The target is a type VI secretion protein from Pseudomonas.

Target sequence: MNRMSAWLLSLTAVCSAAQATSAVDAARQSLKNYGLAHCLAERFTEPSAMRQDVGHALGMYGVLGAGRYDVQQNEDTLEILHNPYTATTDYVAQAYEQASGSSKYSRDKVVLHACLEVYNSRAFDEFIQTQDRYIRPDG

Starting binder sequence: NSLAERAKKRIEFIVKLYEELQELLKKMARRGGDGDDDIKAYMYRDYLIFQIIFQIEKLERLLREIAEQ

Predicted structure:
């Protein structure tokens, strides 16, 4: 195999791996965004344009919108065994309680900051990766 | 469980999901509760719609298997 052929084969393999990784990254990003939207929706409870917009975001990233993840169900009993969307919102709720979000001038947690602290954390990325086996295959 | 029994269970479940969706939509139309209830209702509505679609897809596969036997 000459040098040109080896180089082309290497580029083809890299492109294929990059596309597969990009599809997984897009699924992970959509689930992260769902977690963030839910964090905000649970904590900005007063009716407002922002709450309405967050509600729309939940629809965009949720099961009917992006729809990137399957819900695992027992085929005989139809019991839900695992729901990645619920698992994510449960994780975020627990992580939010441990987030340090207080401002210098208030003991109250700054909701937006605390939700973003969870969203940007490595631990959240690691949790999201545990959901990869539930990503829907194309088809 | 036989394929036919699994299909029957899915049909019954779809009917229950549809009835629950109808009841939820009636409650949402009557406007009530606080603002938290509105978003939670929308999320549950979306979940019920997803479940109905998902179960219909599963039922279709089961019916094709039965027809092929």
């Amino acid at each position: 195999m000459n040098r040109m052929s080896a180089w082309l084969l290497s580029l083809t393999a890299v492109c294929s791996a990059a596309q597969a990784t990009s599809a997984v990254d897009a699924a992970r990003q959509s689930l992260k965004n769902y977690g963030l939207a839910h964090c905000l929706a649970e904590r900005f409870t007063e009716p407002s344009a922002m709450r309405q917009d967050v509600g729309h975001a939940l629809g965009m990233y949720g099961v009917l919108g992006a729809g990137r993840y399957d819900v695992q169900q027992n085929e005989d009993t139809l019991e839900i065994l695992h729901n990645p969307y619920t698992a994510t919102t449960d994780y975020v709720a627990q992580a939010y309680e441990q987030a340090s979000g207080s401002s210098k001038y208030s003991r109250d947690k700054v909701v937006l900051h605390a939700c973003l602290e969870v969203y940007n954390s490595r631990a959240f990325d690691e949790f999201i990766q545990t959901q990869d086996r539930y990503i829907r295959p194309d088809g | 469980n036989s394929l036919a029994e699994r299909a029957k269970k899915r049909i019954e479940f779809i009917v229950k999901l549809y009835e629950e969706l109808q009841e939820l939509l009636k409650k949402m139309a009557r406007r009530g509760g606080d603002g938290d209830d509105d978003i939670k209702a929308y999320m549950y509505r979306d979940y019920l719609i997803f479940q109905i679609i998902f179960q219909i897809e599963k039922l279709e596969r089961l019916l094709r298997e039965i027809a092929e036997q």

All structures and binding effects here are model predictions, and experiments might show something different.

If we change the binder's Phe13 to Tyr, Phe50 to Arg and Phe54 to Ile, does it hold the target any differently?

Result: Yes, it is predicted to hold on better. The starting binder has no reliable placement, but this one settles. Tyr13, in its first helix, rests against the target's Leu78. In the second helix, Arg50 hydrogen-bonds to the backbone of target Gly62 and lies along Tyr85, while Ile54 meets target Val71. No substitution can take sole credit, and all three enter the template, the best design so far.

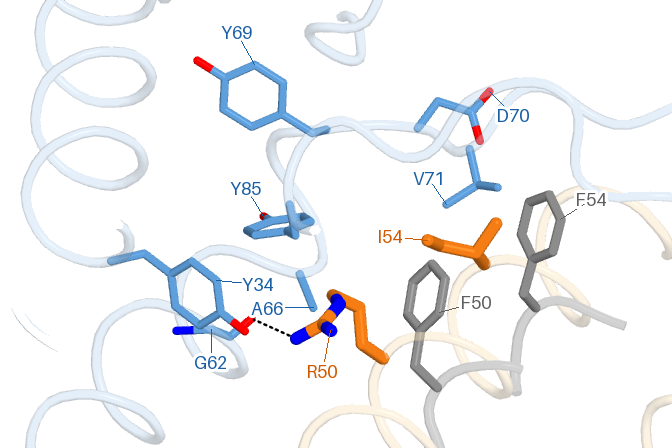
Phe50 to Arg and Phe54 to Ile near target Gly62, Val71 and Tyr85, with old side chains gray, new ones orange and target residues blue. In every panel, a dashed line is a polar contact in that particular model; the discussion ignores those that don't recur across predictions.

What should we expect from Asn1 to Ile, Lys9 to Val and Lys58 to Glu?

Result: Probably much weaker binding, so the template stays. Asn1 only grazes the target, but Lys9 hydrogen-bonds to the backbone of target Asp76, and Lys58 bonds to the backbone of target Val71 and forms a salt bridge with Glu75. The variant has no dependable placement, plausibly because it removes positive charge from beside an acidic loop.

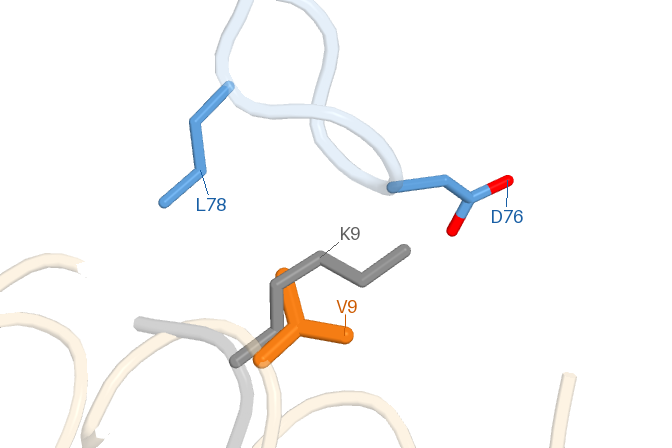
Lys9 to Val, with target Asp76 and Leu78.

Is the binder worse than the template after Asp34 to Asn?

Result: No, predicted binding is about the same. Neither side chain at this binder loop position makes lasting contact with the target, and the substitution is not kept.

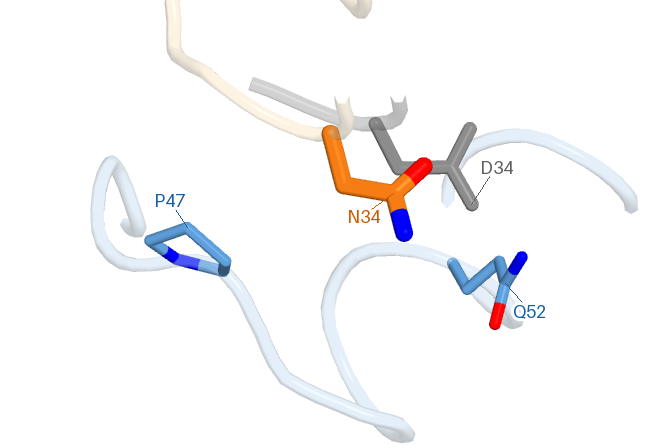
Asp34 to Asn near target Pro47 and Gln52, with the old binder overlaid on the new pose.

Does swapping Asp36 to Glu change the binder's hold?

Result: Not really, in the model, and Asp stays. In the binder's second helix, Asp36 forms a salt bridge with target Arg51, whereas the longer Glu only brushes Arg51 and Thr45. That bridge appears dispensable.

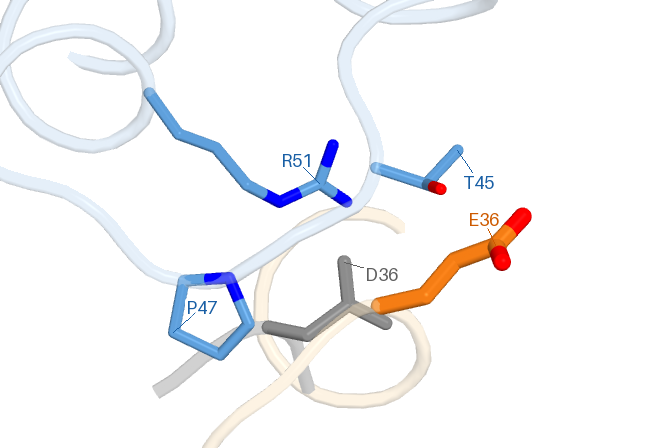
Asp36 to Glu, with target Thr45, Pro47 and Arg51.

What is the expected outcome of Ile39 to Asp?

Result: Probably diminished binding, so Ile stays. The binder's Ile39 leans against target Arg51. An acid might seem a natural partner for arginine, yet with Asp the binder cannot be placed reliably. This spot seems to favor nonpolar contact over charge pairing.

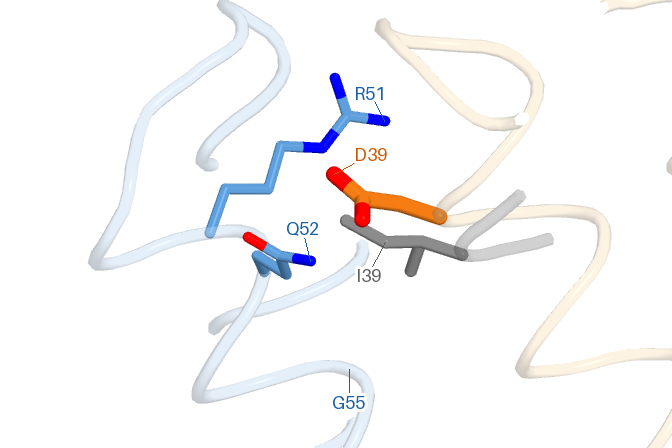
Ile39 to Asp, with target Arg51, Gln52 and Gly55.

Does Tyr13 to Leu leave us with a worse binder?

Result: No, it is predicted to bind about as well, and the template keeps Tyr. Both side chains cover target Leu78, suggesting that a hydrophobic surface is enough here, with no need for a ring or hydroxyl.

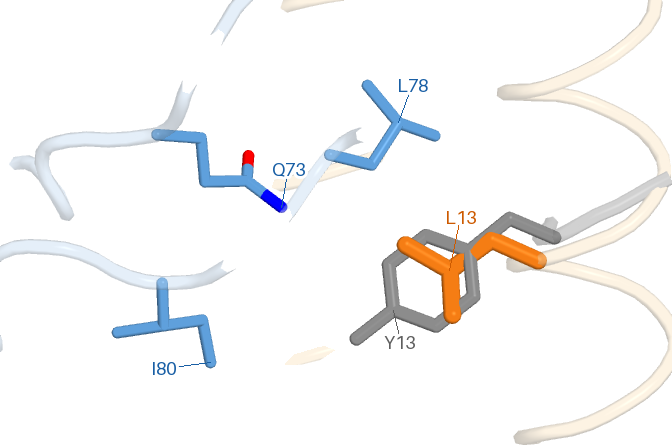
Tyr13 to Leu, with target Gln73, Leu78 and Ile80.

With Tyr47 to His, Ile53 to Lys and Glu57 to Asp, does the hold change?

Result: Not appreciably, by prediction, so none is kept. Binder positions 47 and 53 have at most glancing contacts before and after. Asp57 preserves the salt bridge that Glu57 makes with target Arg136, so either acid seems able to reach.

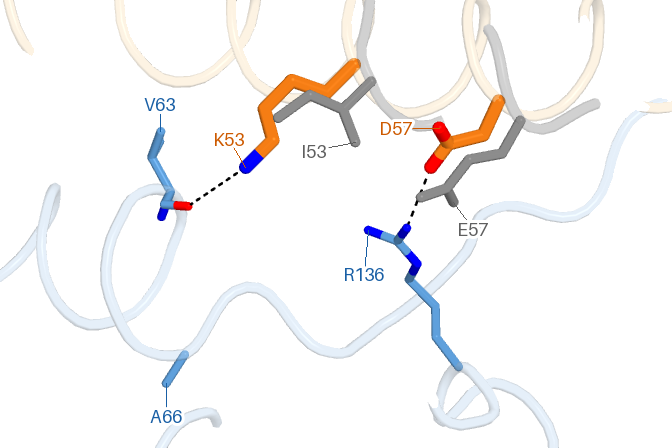
Glu57 to Asp and Ile53 to Lys, with target Val63, Ala66 and Arg136.

What should we expect from Tyr42 to Met?

Result: Probably improved binding, and Met42 joins the template. Tyr42, in the binder's second helix, finds no lasting partner, while Met settles against Gly55 in a target helix. Glycine leaves the helix surface open, and a flexible nonpolar chain may fit that hollow better than a rigid ring.

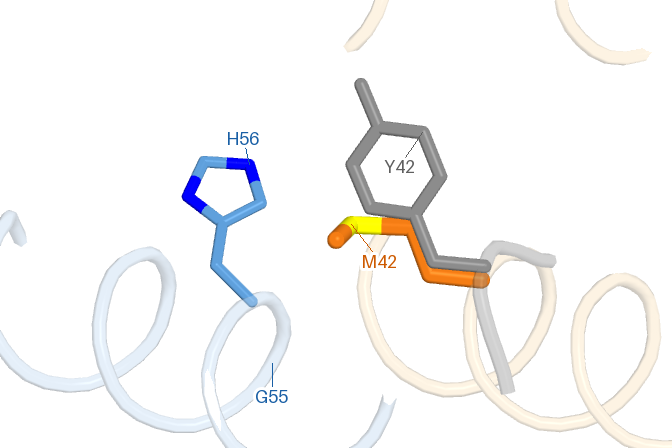
Tyr42 to Met, with target Gly55 and His56.

Is the binder worse after Lys9 to Glu, Ile39 to Leu, Met42 to Phe and Asp46 to Pro?

Result: Yes, it is predicted to bind far worse, and all are dropped. The original residues contact the target's Asp76, Arg51, Gly55 and Val63, respectively, while the variant finds no settled position. Glu9 could repel the acidic loop and Pro46 could disrupt the binder's second helix, but this step cannot separate the causes.

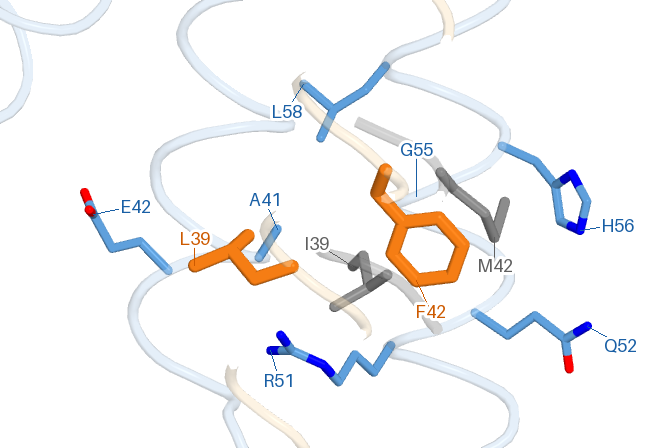
Ile39 to Leu and Met42 to Phe, with target residues including Arg51, Gly55 and His56.

If we combine Ile39 to Tyr, Asp46 to Arg, Glu57 to Arg and Lys58 to Val, does the binder hold on differently?

Result: Yes, its predicted hold is much weaker, and the template stands. No reliable placement remains. Arg57 puts like charge where Glu paired with target Arg136, and Val58 cannot reproduce lysine's bonds to target Asp70 and the Val71 backbone. Bulkier residues facing target Arg51 and Val63 may add to the trouble.

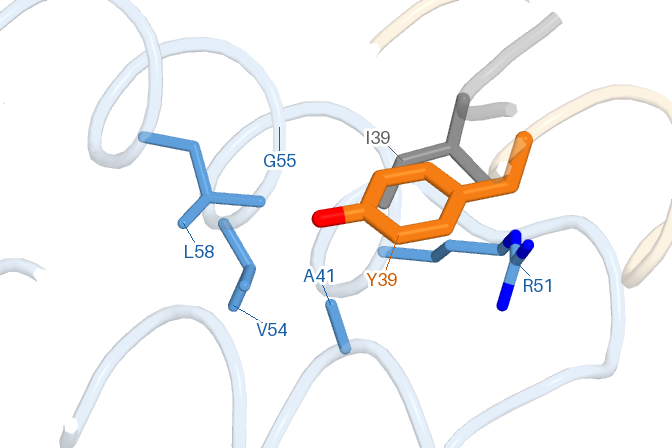
Ile39 to Tyr, with target residues including Arg51, Gly55 and Leu58.

What is the expected outcome of Arg6 to Leu?

Result: Probably diminished binding, so Arg stays. From the binder's first helix, Arg6 lies against target Glu75 and forms a salt bridge with Asp76. Leu still touches Asp76 but has no charge to offer. The binder's Lys58 gains a bridge to target Glu75, apparently without making up the loss.

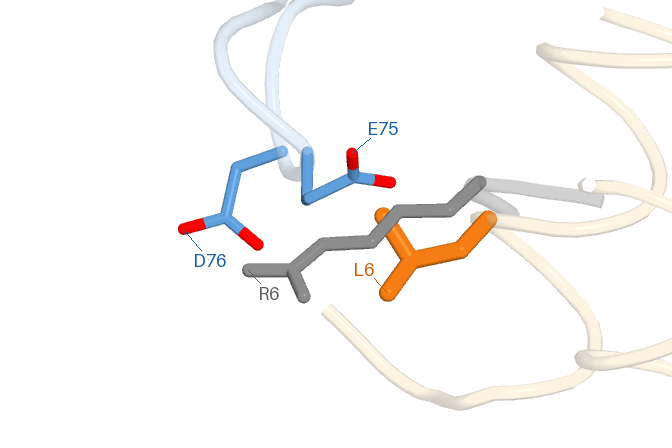
Arg6 to Leu, with target Glu75 and Asp76.

Do Arg6 to Ile, Asp46 to Asn and Ile49 to Arg make a worse binder?

Result: Yes, far worse by prediction, and none is kept. The variant has no trustworthy placement. Ile6 gives up the bridge to target Asp76, while binder positions 46 and 49 both border target Val63, a nonpolar spot that may accommodate Arg49 poorly.

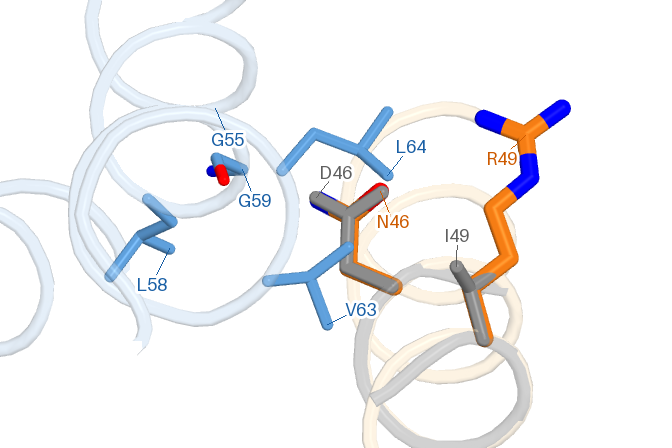
Asp46 to Asn and Ile49 to Arg, with target residues including Gly59, Val63 and Leu64.

Does the hold change with Asp46 to Ser, Arg50 to Gln, Ile54 to Leu and Glu57 to Asp?

Result: Not really; the prediction is much as before, and the template stays. Ser46 trades contact with target Val63 for a brush with Gly59. Gln50 loses the bond to target Gly62 but still lies against Tyr85. Leu54 keeps target Val71 and adds Ala66, and Asp57 still pairs with target Arg136. These positions seem tolerant, though gains could be masking losses.

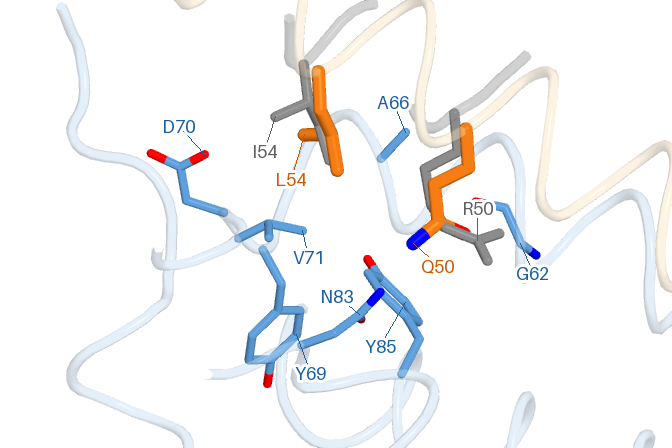
Arg50 to Gln and Ile54 to Leu, with target residues including Gly62, Ala66, Val71 and Tyr85.

What should we expect from Ile39 to Val?

Result: Probably improved binding, and Val39 enters the template. It retains isoleucine's contact with target Arg51 and also touches Gln52. Being one carbon smaller yet still nonpolar, it may let the helices sit together more snugly.

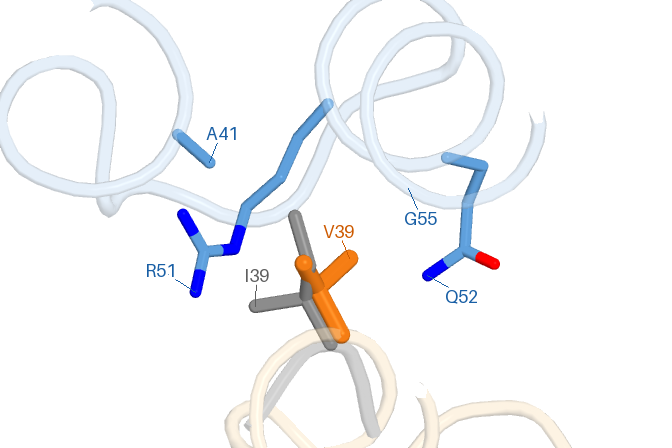
Ile39 to Val, with target Ala41, Arg51, Gln52 and Gly55.

Is the binder worse after Glu68 to Ala?

Result: No, predicted binding is about the same, and Glu stays. Neither residue engages the target from this end of the binder's second helix.

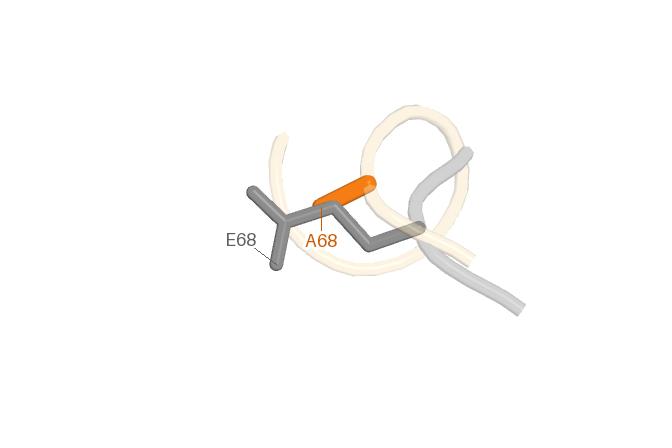
Glu68 to Ala, with no target residue close enough to draw.

If we swap Arg6 to Tyr, Val39 to Asn, Glu57 to Thr and Arg61 to Tyr, does the hold change?

Result: Yes, it is predicted to weaken, so all are dropped. Tyr6, Asn39 and Tyr61 hydrogen-bond to the target's Asp76, Arg51 and Arg136, respectively. However, the salt bridges from binder positions 6 and 57 disappear, as do contacts with target His56, Gly62 and Val63. The new bonds seem a poor exchange for charge pairing and the original fit.

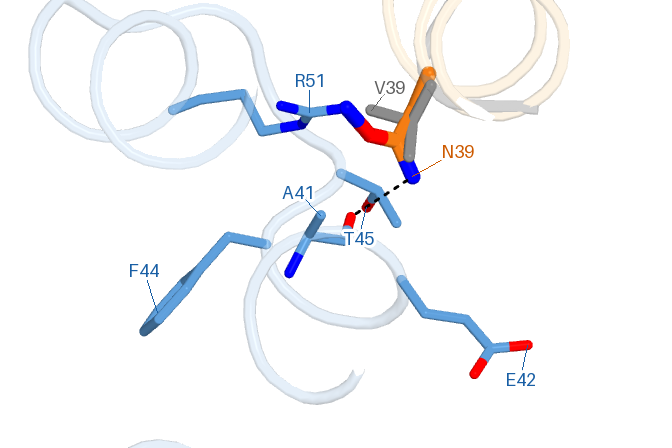
Val39 to Asn near target Ala41, Thr45 and Arg51, with the old binder overlaid on the new pose.

What is the expected outcome of Leu24 to Val, Tyr47 to Glu, Gln51 to Met and Gln55 to Asn?

Result: Probably much stronger binding, and all four join the template. The binder's Met51 nestles against target Val71 and Ile80, which Gln only skimmed. Asn55 retains the hydrogen bond to target Gln73, and the binder's Lys58 now bonds to it too. Val24 and Glu47 make no lasting target contact. Covering the hydrophobic patch is an appealing explanation, but Met51 is not tested alone.

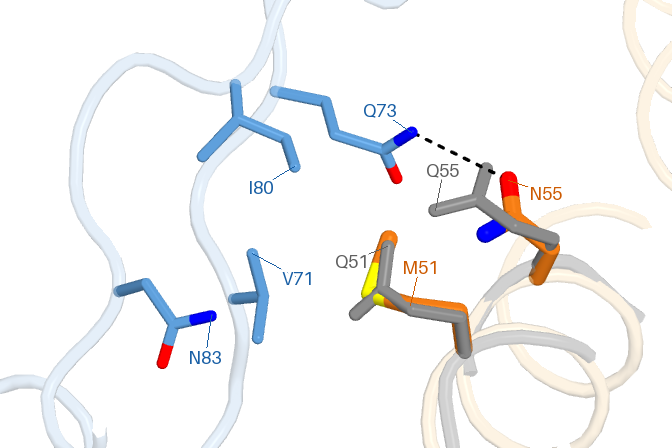
Gln51 to Met and Gln55 to Asn, with target Val71, Gln73, Ile80 and Asn83.

Is the binder worse after Arg10 to Glu, Asp36 to Trp and Ile54 to Arg?

Result: Yes, it is predicted to bind far worse, and none is kept. Glu10 still touches target Leu78 but loses arginine's bonds to Gln73 and Glu75. Trp36 exchanges the bridge with target Arg51 for contact with His38, Ala41 and Glu42. Arg54 replaces nonpolar contact at target Val71 with bonds to its backbone, Asp70 and Gln73. The binder also shifts, and its Arg6 loses target Asp76, which may help explain why the new contacts fall short.

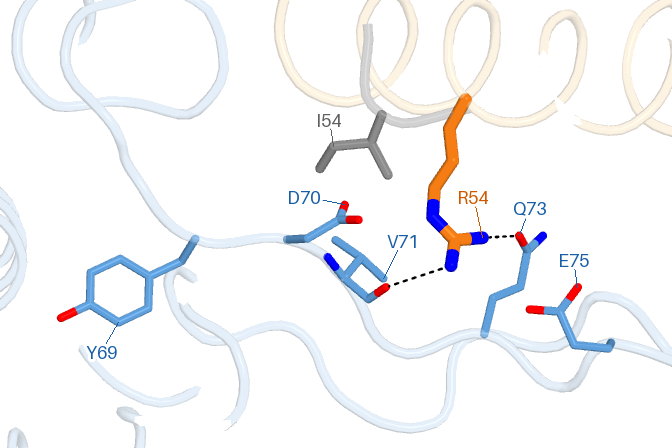
Ile54 to Arg, with target residues including Asp70, Val71 and Gln73.

The best design overall is the template that introduces Val24, Glu47, Met51 and Asn55. It has a confidently modelled interface and is predicted to bind far better than the start.

Final binder sequence: NSLAERAKKRIEYIVKLYEELQEVLKKMARRGGDGDDDVKAMMYRDELIRMIIINIEKLERLLREIAEQ

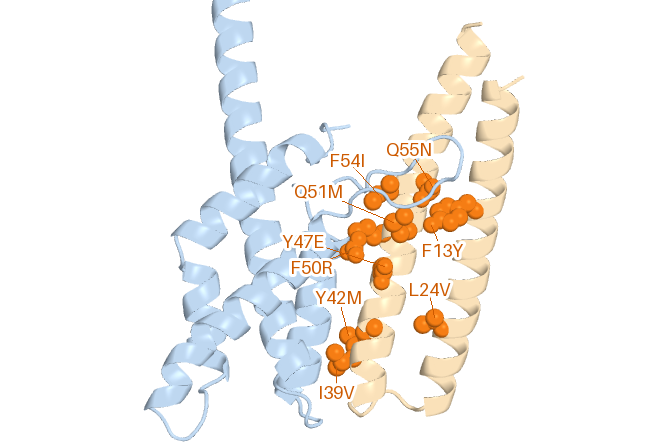
The final complex, with the target pale blue, the binder pale orange and side chains that differ from the start as orange spheres.

The predictions favor positive charge along the target's acidic loop, from Asp70 to Asp76. The binder supplies it through Arg6, Lys9, Arg10 and Lys58, though only Arg6 is tested alone. Binder Asn55 adds a hydrogen bond to target Gln73, and either acid at binder position 57 pairs with target Arg136.

They also favor nonpolar cover: binder Tyr13 or Leu13 over target Leu78, Met51 and Ile54 around target Val71 and Ile80, a compact Val39 beside target Arg51 and Gln52, and a flexible Met42 over target Gly55 and His56. Binder Met43, Asp46 and Arg50 complete the surface against target Leu58, Val63 and Tyr85.

The models argue against removing or reversing the binder's charges at the acidic loop or opposite target Arg136, placing an acid at binder position 39, and accepting new polar bonds at the cost of the existing fit.